# Fitting a small helical binder to a sulfur carrier protein

The surface this binder covers is a mostly hydrophobic patch of beta strands and loops, running out to a C-terminal tail. It belongs to the molybdopterin synthase sulfur carrier subunit from Trichuris. Every structure here is computed, and every gain, loss or tie is an estimate rather than a measurement.

The target sequence: MDVDASTEQSQIFVKLLFFASARELAHCSSVRLPISIQAAHRKLTGGELKAFIVERFPRLTSIAESCLLAVALNYVDTDDSVELYDGVEVALIPPISGG

The starting binder, 91 residues long: GLSKEERKRLRLKAIFPRVSKHYVEKMKEYLEEKEEKEEDEEKKKELMRRSGMAIFIHFLFLAKQAGIEVSKEEREAFKEAAEKIIEEVFQ

Modelled complex:
């Protein structure tokens, strides 16, 4: 009957970091993005997380597929599961390469 | 001789300093173009930290593309190497 702990946090905030051309398109270098506790517990894939970001920052659509995604200093590929928690850094990094 | 995986790993390690330095310099140029109006030591520190993150993530991406699993010890070593390169480029 003690379920108060589950209702204290209805959402978490991730710190989105935008690099290079992603920073240009987003018009900011970072932002705190709310994510519902349910979405965080679902263990999104990297692809789902990118889609979530693009949904909120549509100007990133043109580069999102080519960007590297990182969560807590871990490279995250499309099918990788991510662990999200309050304050975690999520980075969107266009690749350097010319290849 | 070295296995195919061992050769890939050595090749990745050999290019790490050059790729990392190039990336940090490009990041510095990019952010300086956008920050010409501000003289802020906190922003410089944040730029250095972000550059390290970008370098490290790029390397992990390259390792994954090569099919190489990065050990916990290697991960820490690459983080430290990225930090040293950043210090070199920013002073």
């Amino acid at each position: 009957m003690d379920v108060d702990a589950s209702t204290e946090q209805s959402q978490i905030f991730v710190k989105l970091l935008f690099f290079a051309s992603a920073r240009e398109l987003a018009h900011c270098s970072s932002v705190r993005l709310p994510i519902s506790i349910q979405a965080a517990h679902r263990k999104l894939t990297g692809g789902e997380l990118k889609a979530f970001i693009v949904e909120r920052f549509p100007r990133l659509t043109s580069i999102a597929e080519s960007c590297l995604l990182a969560v807590a200093l871990n490279y995250v590929d499309t099918d990788d599961s991510v662990e999200l928690y309050d304050g975690v850094e999520v980075a969107l990094i266009p690749p350097i390469s010319g290849g | 001789g070295l296995s195919k995986e061992e050769r890939k790993r050595l090749r990745l390690k050999a290019i790490f300093p050059r790729v990392s330095k190039h990336y940090v310099e490009k990041m510095k140029e990019y952010l300086e173009e956008k920050e010409e109006k501000e003289e802020d030591e906190e922003k410089k520190k944040e730029l250095m930290r972000r550059s390290g993150m970008a370098i490290f993530i790029h390397f992990l991406f390259l390792a994954k593309q090569a099919g190489i699993e990065v050990s916990k010890e290697e991960r820490e070593a690459f983080k430290e190497a990225a930090e040293k390169i950043i210090e070199e480029v920013f002073q």

The binder's second helix lies across the target's Phe19, Leu68, Leu73 and Tyr75. Its first helix reaches Ile96 in the target's tail, and its third touches the loop at Asn74. Each mutant carries two edits to the binder and is compared with the baseline, the best design so far.

## The central helix and the strands beneath it

With Phe56 to Val and His58 to Ile, predicted affinity falls sharply. No reliable bound structure emerges. Phe56 rested on the target's Leu73, while His58 touched Leu68, Pro95 and Ile96 and hydrogen-bonded to the Ile96 backbone. An isoleucine side chain cannot make that bond, which may be part of the trouble.

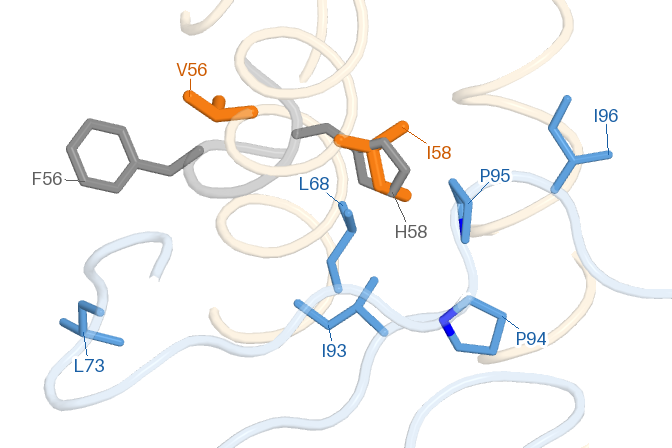
His58 to Ile and Phe56 to Val near the target's Leu68, Leu73 and Ile96, with old side chains gray, new ones orange and target residues blue. Here and below, any dashes link polar atoms that lie close in one sampled model; the text counts only contacts that most of the models share.

The model says Arg50 to Phe with Phe56 to Leu leaves the interface about as strong as before. Arg50 hydrogen-bonded to the backbone of the target's Phe18 and Ser29; the new ring instead lies against Leu17 and Phe19, perhaps making up the difference with hydrophobic contact. Leu56 only grazes the target's Leu73. The baseline stays.

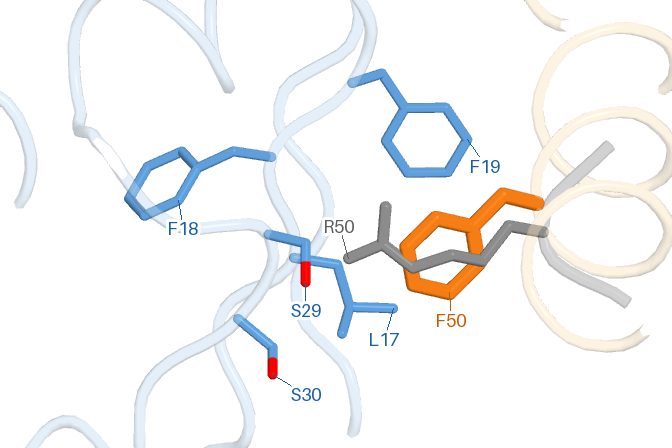
Arg50 to Phe beside the target's Leu17, Phe18, Phe19 and Ser29.

Bearing Arg50 to Gly and Ile57 to Met, the binder is predicted to bind far less strongly. Its placement becomes uncertain. Glycine removes the side chain at 50 and tends to loosen helices, while flexible methionine may fit poorly where Ile57 nestled among the target's Leu68, Ala70, Leu73, Asn74, Tyr75 and Ile93.

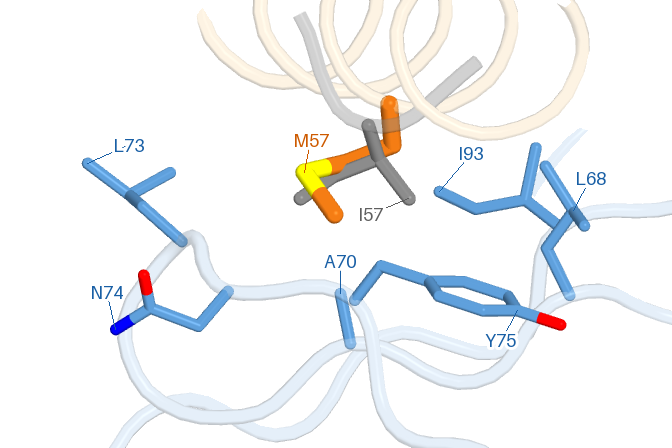
Ile57 to Met among the target's Leu68, Ala70, Leu73, Tyr75 and Ile93.

Swapped into the baseline, Tyr30 to Glu and Arg50 to Lys hardly alter predicted binding. Lysine, long and positive like arginine, keeps the target's Phe19 and the Phe18 backbone bond but lets go of Ser29. Glu30 forms a salt bridge with the target's Arg23, which the tyrosine only brushed. Neither edit is kept.

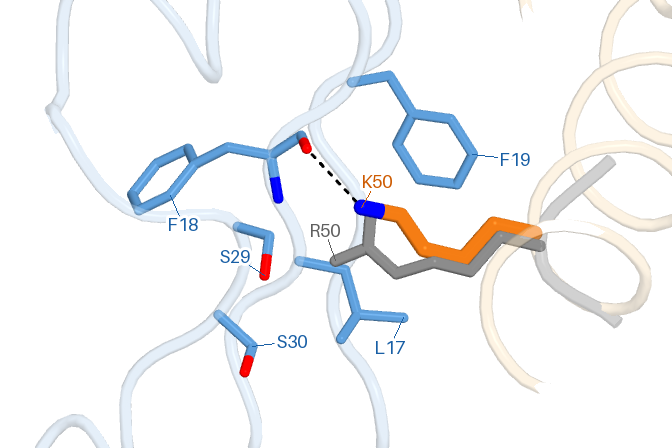
Arg50 to Lys beside the target's Phe18, Phe19 and Ser29.

With Arg50 to Tyr and Phe61 to Val, computed affinity drops steeply. The complex is too uncertain to read. Valine is probably too short to cover the target's Leu68 and Tyr75 as Phe61 did, though the loss of Arg50 could also contribute.

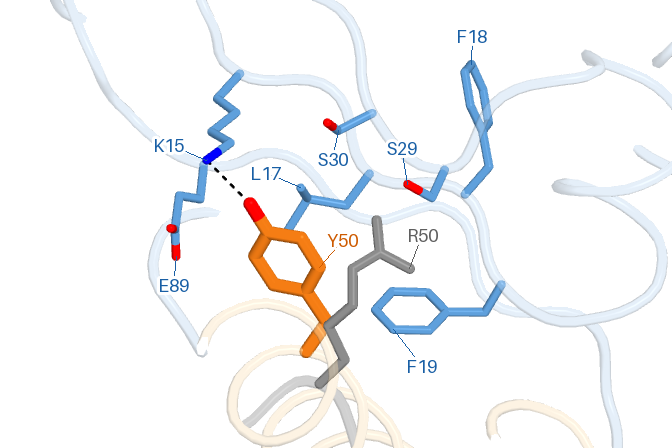
Arg50 to Tyr near the target's Leu17, Phe18, Phe19 and Ser29.

The model says His58 to Asn with Phe61 to Tyr strengthens the interface. Asn58 keeps the backbone bond to the target's Ile96 with a smaller polar group, and Tyr61 keeps a ring on Leu68 and Tyr75. The binder's Val19 also gains contact with Ile96, while its Ala54 leaves the target's Ile93. These shifts don't clearly explain the gain, but both edits enter the baseline.

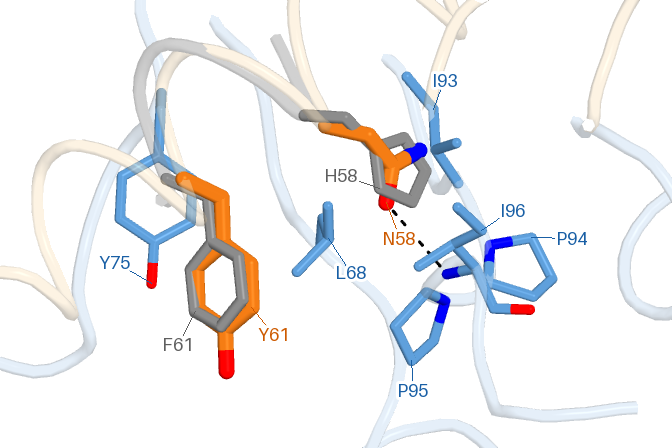
His58 to Asn and Phe61 to Tyr by the target's Leu68, Tyr75, Pro95 and Ile96.

Bearing Arg50 to Tyr and Ile57 to Phe, the binder is expected to bind much more weakly. No dependable docking is found. A rigid ring may crowd the spot Ile57 fills between the target's Leu68, Ala70, Leu73 and Ile93, but Tyr50 has now appeared in two steep losses and is also suspect.

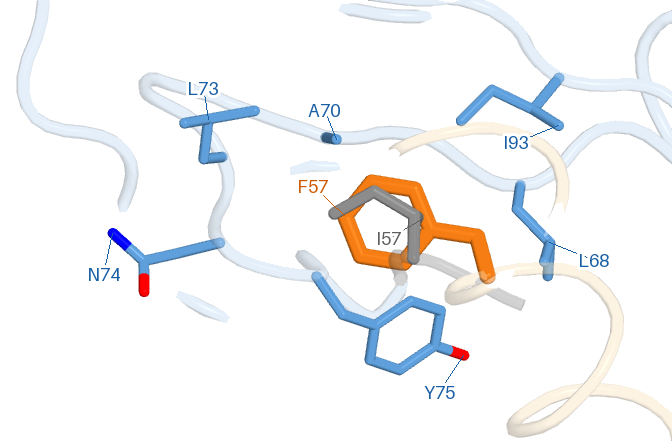
Ile57 to Phe among the target's Leu68, Ala70, Leu73 and Ile93.

## The target's tail and the flanks of the patch

Swapped into the baseline, Tyr23 to Phe and Leu62 to Tyr boost predicted binding. In the baseline, both positions only skimmed the target's Ile96. Now both rings press against it, and Tyr62 hydrogen-bonds to its backbone, presumably through the hydroxyl. That pairing seems to suit a tail offering both a hydrophobic side chain and exposed backbone. Both edits are carried forward.

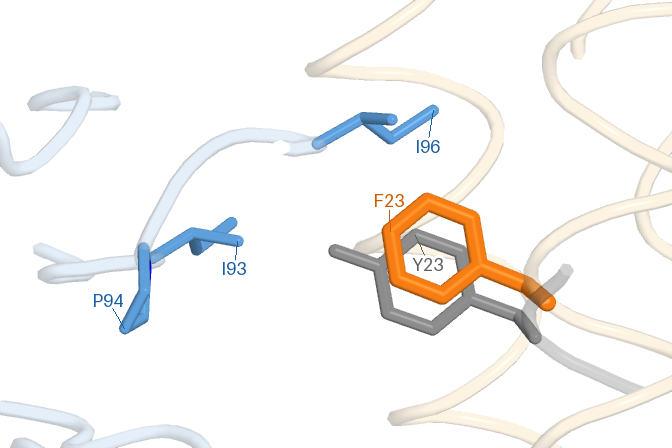
Tyr23 to Phe near the target's Ile93, Pro94 and Ile96.

With Arg50 to Gln and Tyr61 to Phe, predicted affinity falls a long way. Gln50 still touches the target's Phe19, but trades the Phe18 and Ser29 backbone bonds for a hydrogen bond to the target's Arg23. Phe61 retains the tyrosine's contacts, so position 50 is the likelier cause.

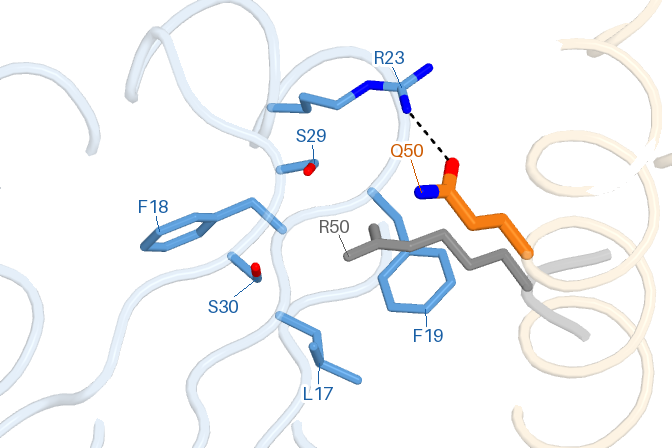
Arg50 to Gln near the target's Phe18, Phe19, Arg23 and Ser29.

The model says Tyr62 to Val with Lys64 to Met greatly weakens the interface. The binder no longer has a trustworthy position. Valine cannot supply Tyr62's bond to the target's Ile96, and uncharged methionine cannot replace Lys64's salt bridge with the target's Asp77.

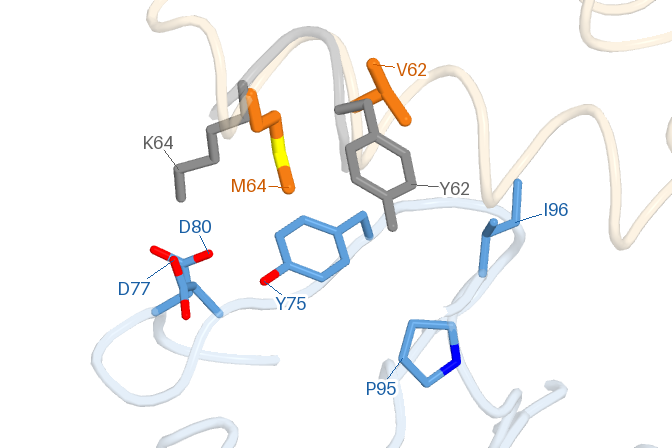
Lys64 to Met and Tyr62 to Val, laid onto the earlier design's pose, near the target's Tyr75, Asp77, Asp80 and Ile96.

Bearing His22 to Leu and Tyr62 to Trp, the binder has much weaker predicted binding. Both old residues touched the target's Ile96. Leu22 finds no lasting partner, and Trp62 lies against the target's Gly98 without the backbone bond. A large ring alone does not appear to stand in for tyrosine.

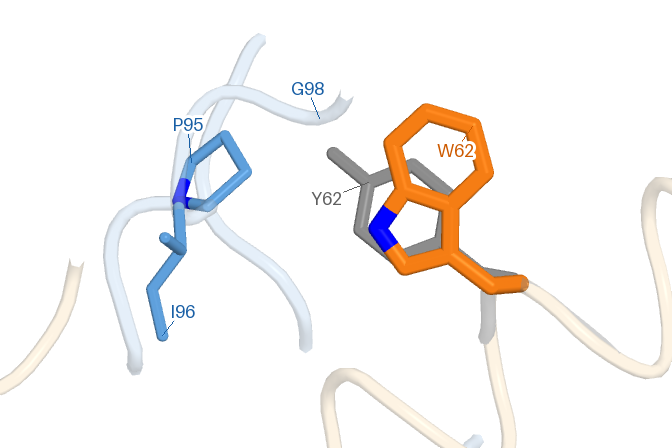
Tyr62 to Trp beside the target's Pro95, Ile96 and Gly98.

Swapped into the baseline, His22 to Arg and Arg75 to Lys improve computed binding. Arg22 stays on the target's Ile96 and adds a hydrogen bond to the Ser97 backbone, plausibly thanks to its longer reach. Lys75 keeps the bond to the target's Asn74 but drops the one to the Leu73 backbone. The binder's Asn58 also gains contact with the target's Leu68 and Pro95. Both edits join the baseline.

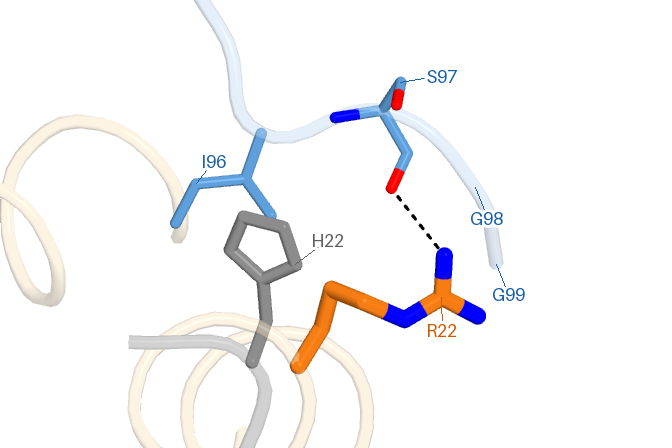
His22 to Arg alongside the target's Ile96, Ser97, Gly98 and Gly99.

With Val24 to Ala and Leu60 to Gln, predicted affinity falls. Gln60 stays against the target's Tyr75 and even adds backbone bonds to Leu73 and Tyr75, but the binder's Arg22 loses its packing on Ile96. New hydrogen bonds may not repay the cost of stripping water from a polar group. Position 24 has no lasting target contact either way, so any effect there is probably indirect.

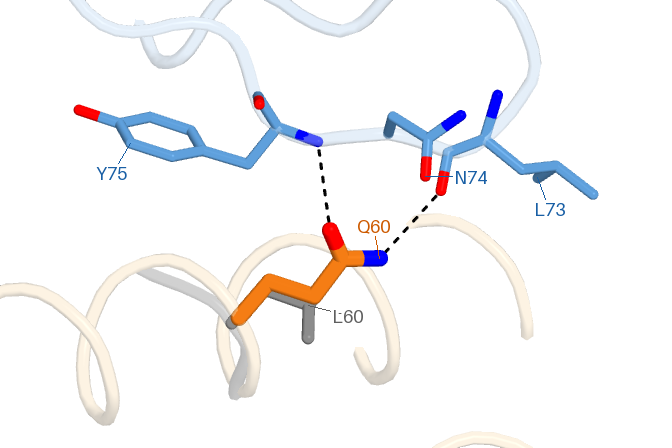
Leu60 to Gln beside the target's Leu73, Asn74 and Tyr75.

The model says Arg22 to His with Tyr62 to Gly weakens the interface severely. Neither new residue holds the target, so their backbone bonds to its Ser97 and Ile96 vanish. Earlier baselines managed with His22, which casts more suspicion on the glycine.

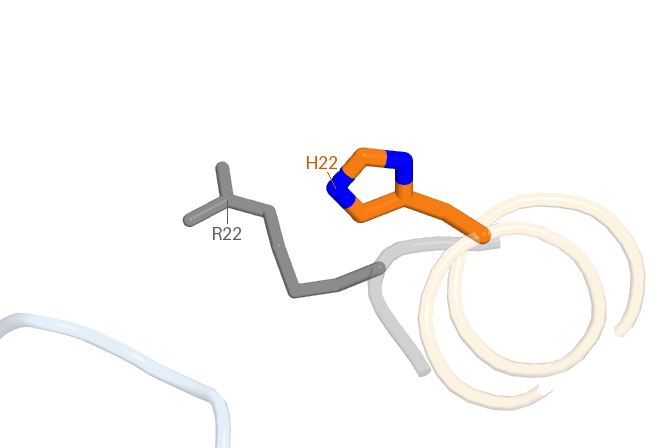
Arg22 to His, with the old binder laid onto the new pose and no target residue close enough to draw.

## Around the rim and across the core

Bearing Gln65 to Lys and Ile86 to Gly, the binder has essentially unchanged predicted strength. Neither position holds a steady contact with the target before or after, which fits the tie. The baseline stands.

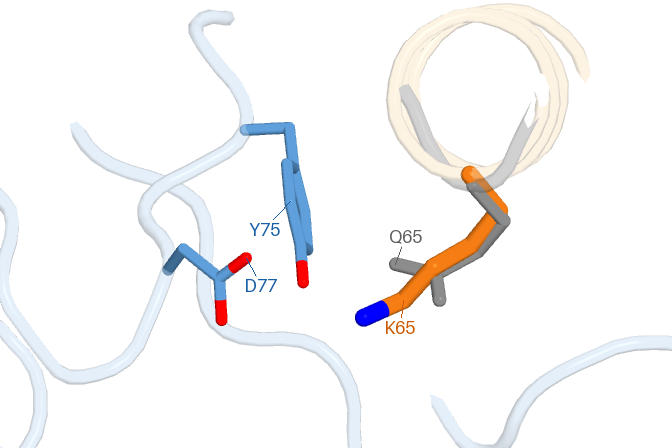
Gln65 to Lys, with the target's Tyr75 and Asp77.

Swapped into the baseline, Arg49 to Lys and Tyr62 to Met badly impair predicted binding. Lys49 keeps the charge yet loses the salt bridge with the target's Glu89, perhaps for lack of reach. Met62 loses hold of the target's Ile96, and the binder's Leu60 slips off the target's Tyr75.

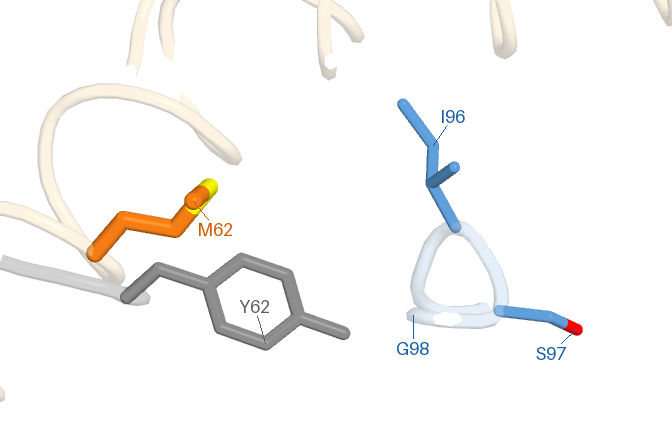
Tyr62 to Met near the target's Ile96, Ser97 and Gly98.

With Arg50 to Ala and Met53 to Leu, computed affinity drops sharply. Both old side chains covered the target's Leu17 and Phe19. Ala50 touches only Phe19 and has no backbone bonds, while Leu53 reaches only Leu73. Shortening both seems to leave that strand poorly covered.

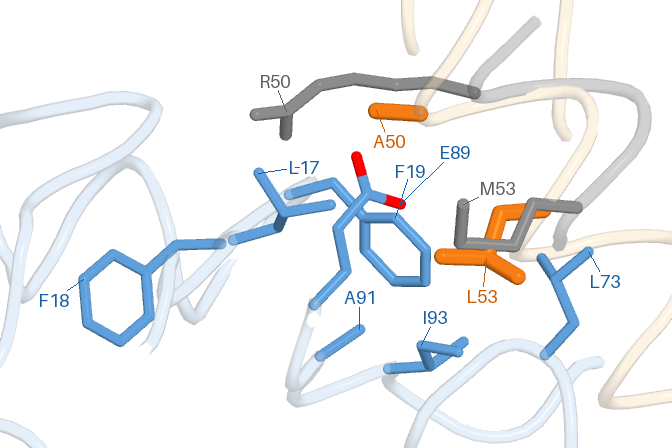
Met53 to Leu and Arg50 to Ala over the target's Leu17, Phe19 and Leu73.

The model says Lys26 to Glu with Tyr30 to Glu leaves interface strength about level. Where neither position had a stable partner, Glu26 now hydrogen-bonds to the target's Ser97 and Glu30 pairs with its Arg23. Water probably competes well for such peripheral contacts. The edits are not kept.

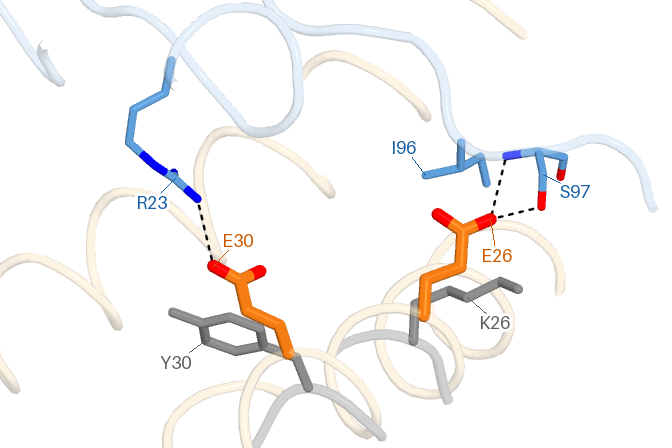
Lys26 to Glu and Tyr30 to Glu with the target's Arg23, Ile96 and Ser97.

Bearing Phe23 to Tyr and Tyr61 to Phe, the binder is predicted to bind about as strongly, and the baseline holds. The rings still meet the target's Ile96, Leu68 and Tyr75, so their hydroxyls seem to matter little. Each edit undoes half of an earlier gain, hinting that Asn58 and Tyr62 mattered more, though neither is tested alone.

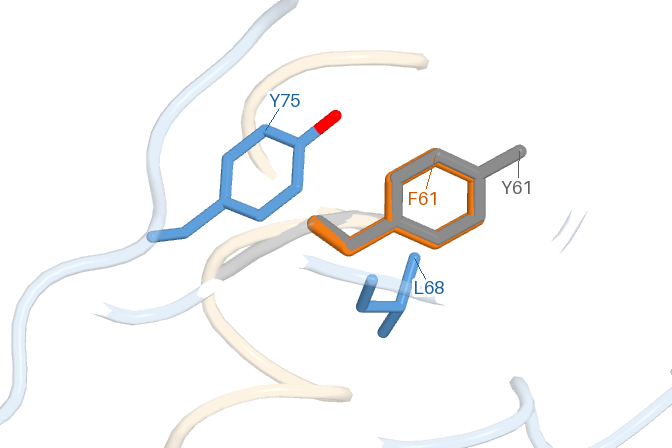
Tyr61 to Phe against the target's Leu68 and Tyr75.

## What this target wants

The best design carries His22 to Arg, Tyr23 to Phe, His58 to Asn, Phe61 to Tyr, Leu62 to Tyr and Arg75 to Lys. It has a confidently modelled interface and far better predicted binding than the start.

The final sequence: GLSKEERKRLRLKAIFPRVSKRFVEKMKEYLEEKEEKEEDEEKKKELMRRSGMAIFINFLYYAKQAGIEVSKEEKEAFKEAAEKIIEEVFQ

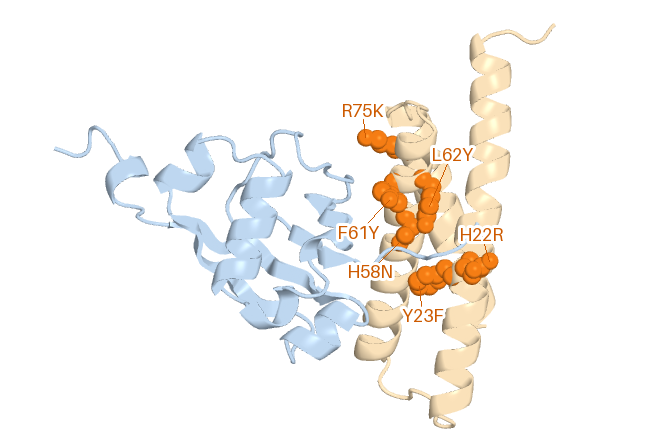
The final complex, with the target pale blue, the binder pale orange and side chains that differ from the start as orange spheres.

Since edits come in pairs, preferences at single positions are inferences. Over the target's hydrophobic patch, the predictions favor the binder's Met53, Ile57 and Leu60, with Phe or Tyr at 61. At binder position 50 they favor arginine, which covers the target's Phe19 and bonds to nearby backbone. Lys and Phe appear tolerable there, while Gly, Ala, Gln and Tyr turn up only in much weaker predicted binders.

Along the target's tail, the predictions favor an aromatic ring at binder position 23 and side chains that hydrogen-bond to the Ile96 and Ser97 backbone: Arg22, Asn58 and Tyr62. Every mutant that replaces Tyr62 fares far worse. At the edges, they favor keeping the binder's Arg49 opposite Glu89, Lys64 opposite Asp77 and Asp80, and Lys75 beside Asn74.

The things to avoid are shrinking side chains over the target's Leu17 and Phe19, reshaping the binder's Ile57 and giving up backbone bonds to the tail. Extra glutamates at the rim add contacts but bring no predicted gain.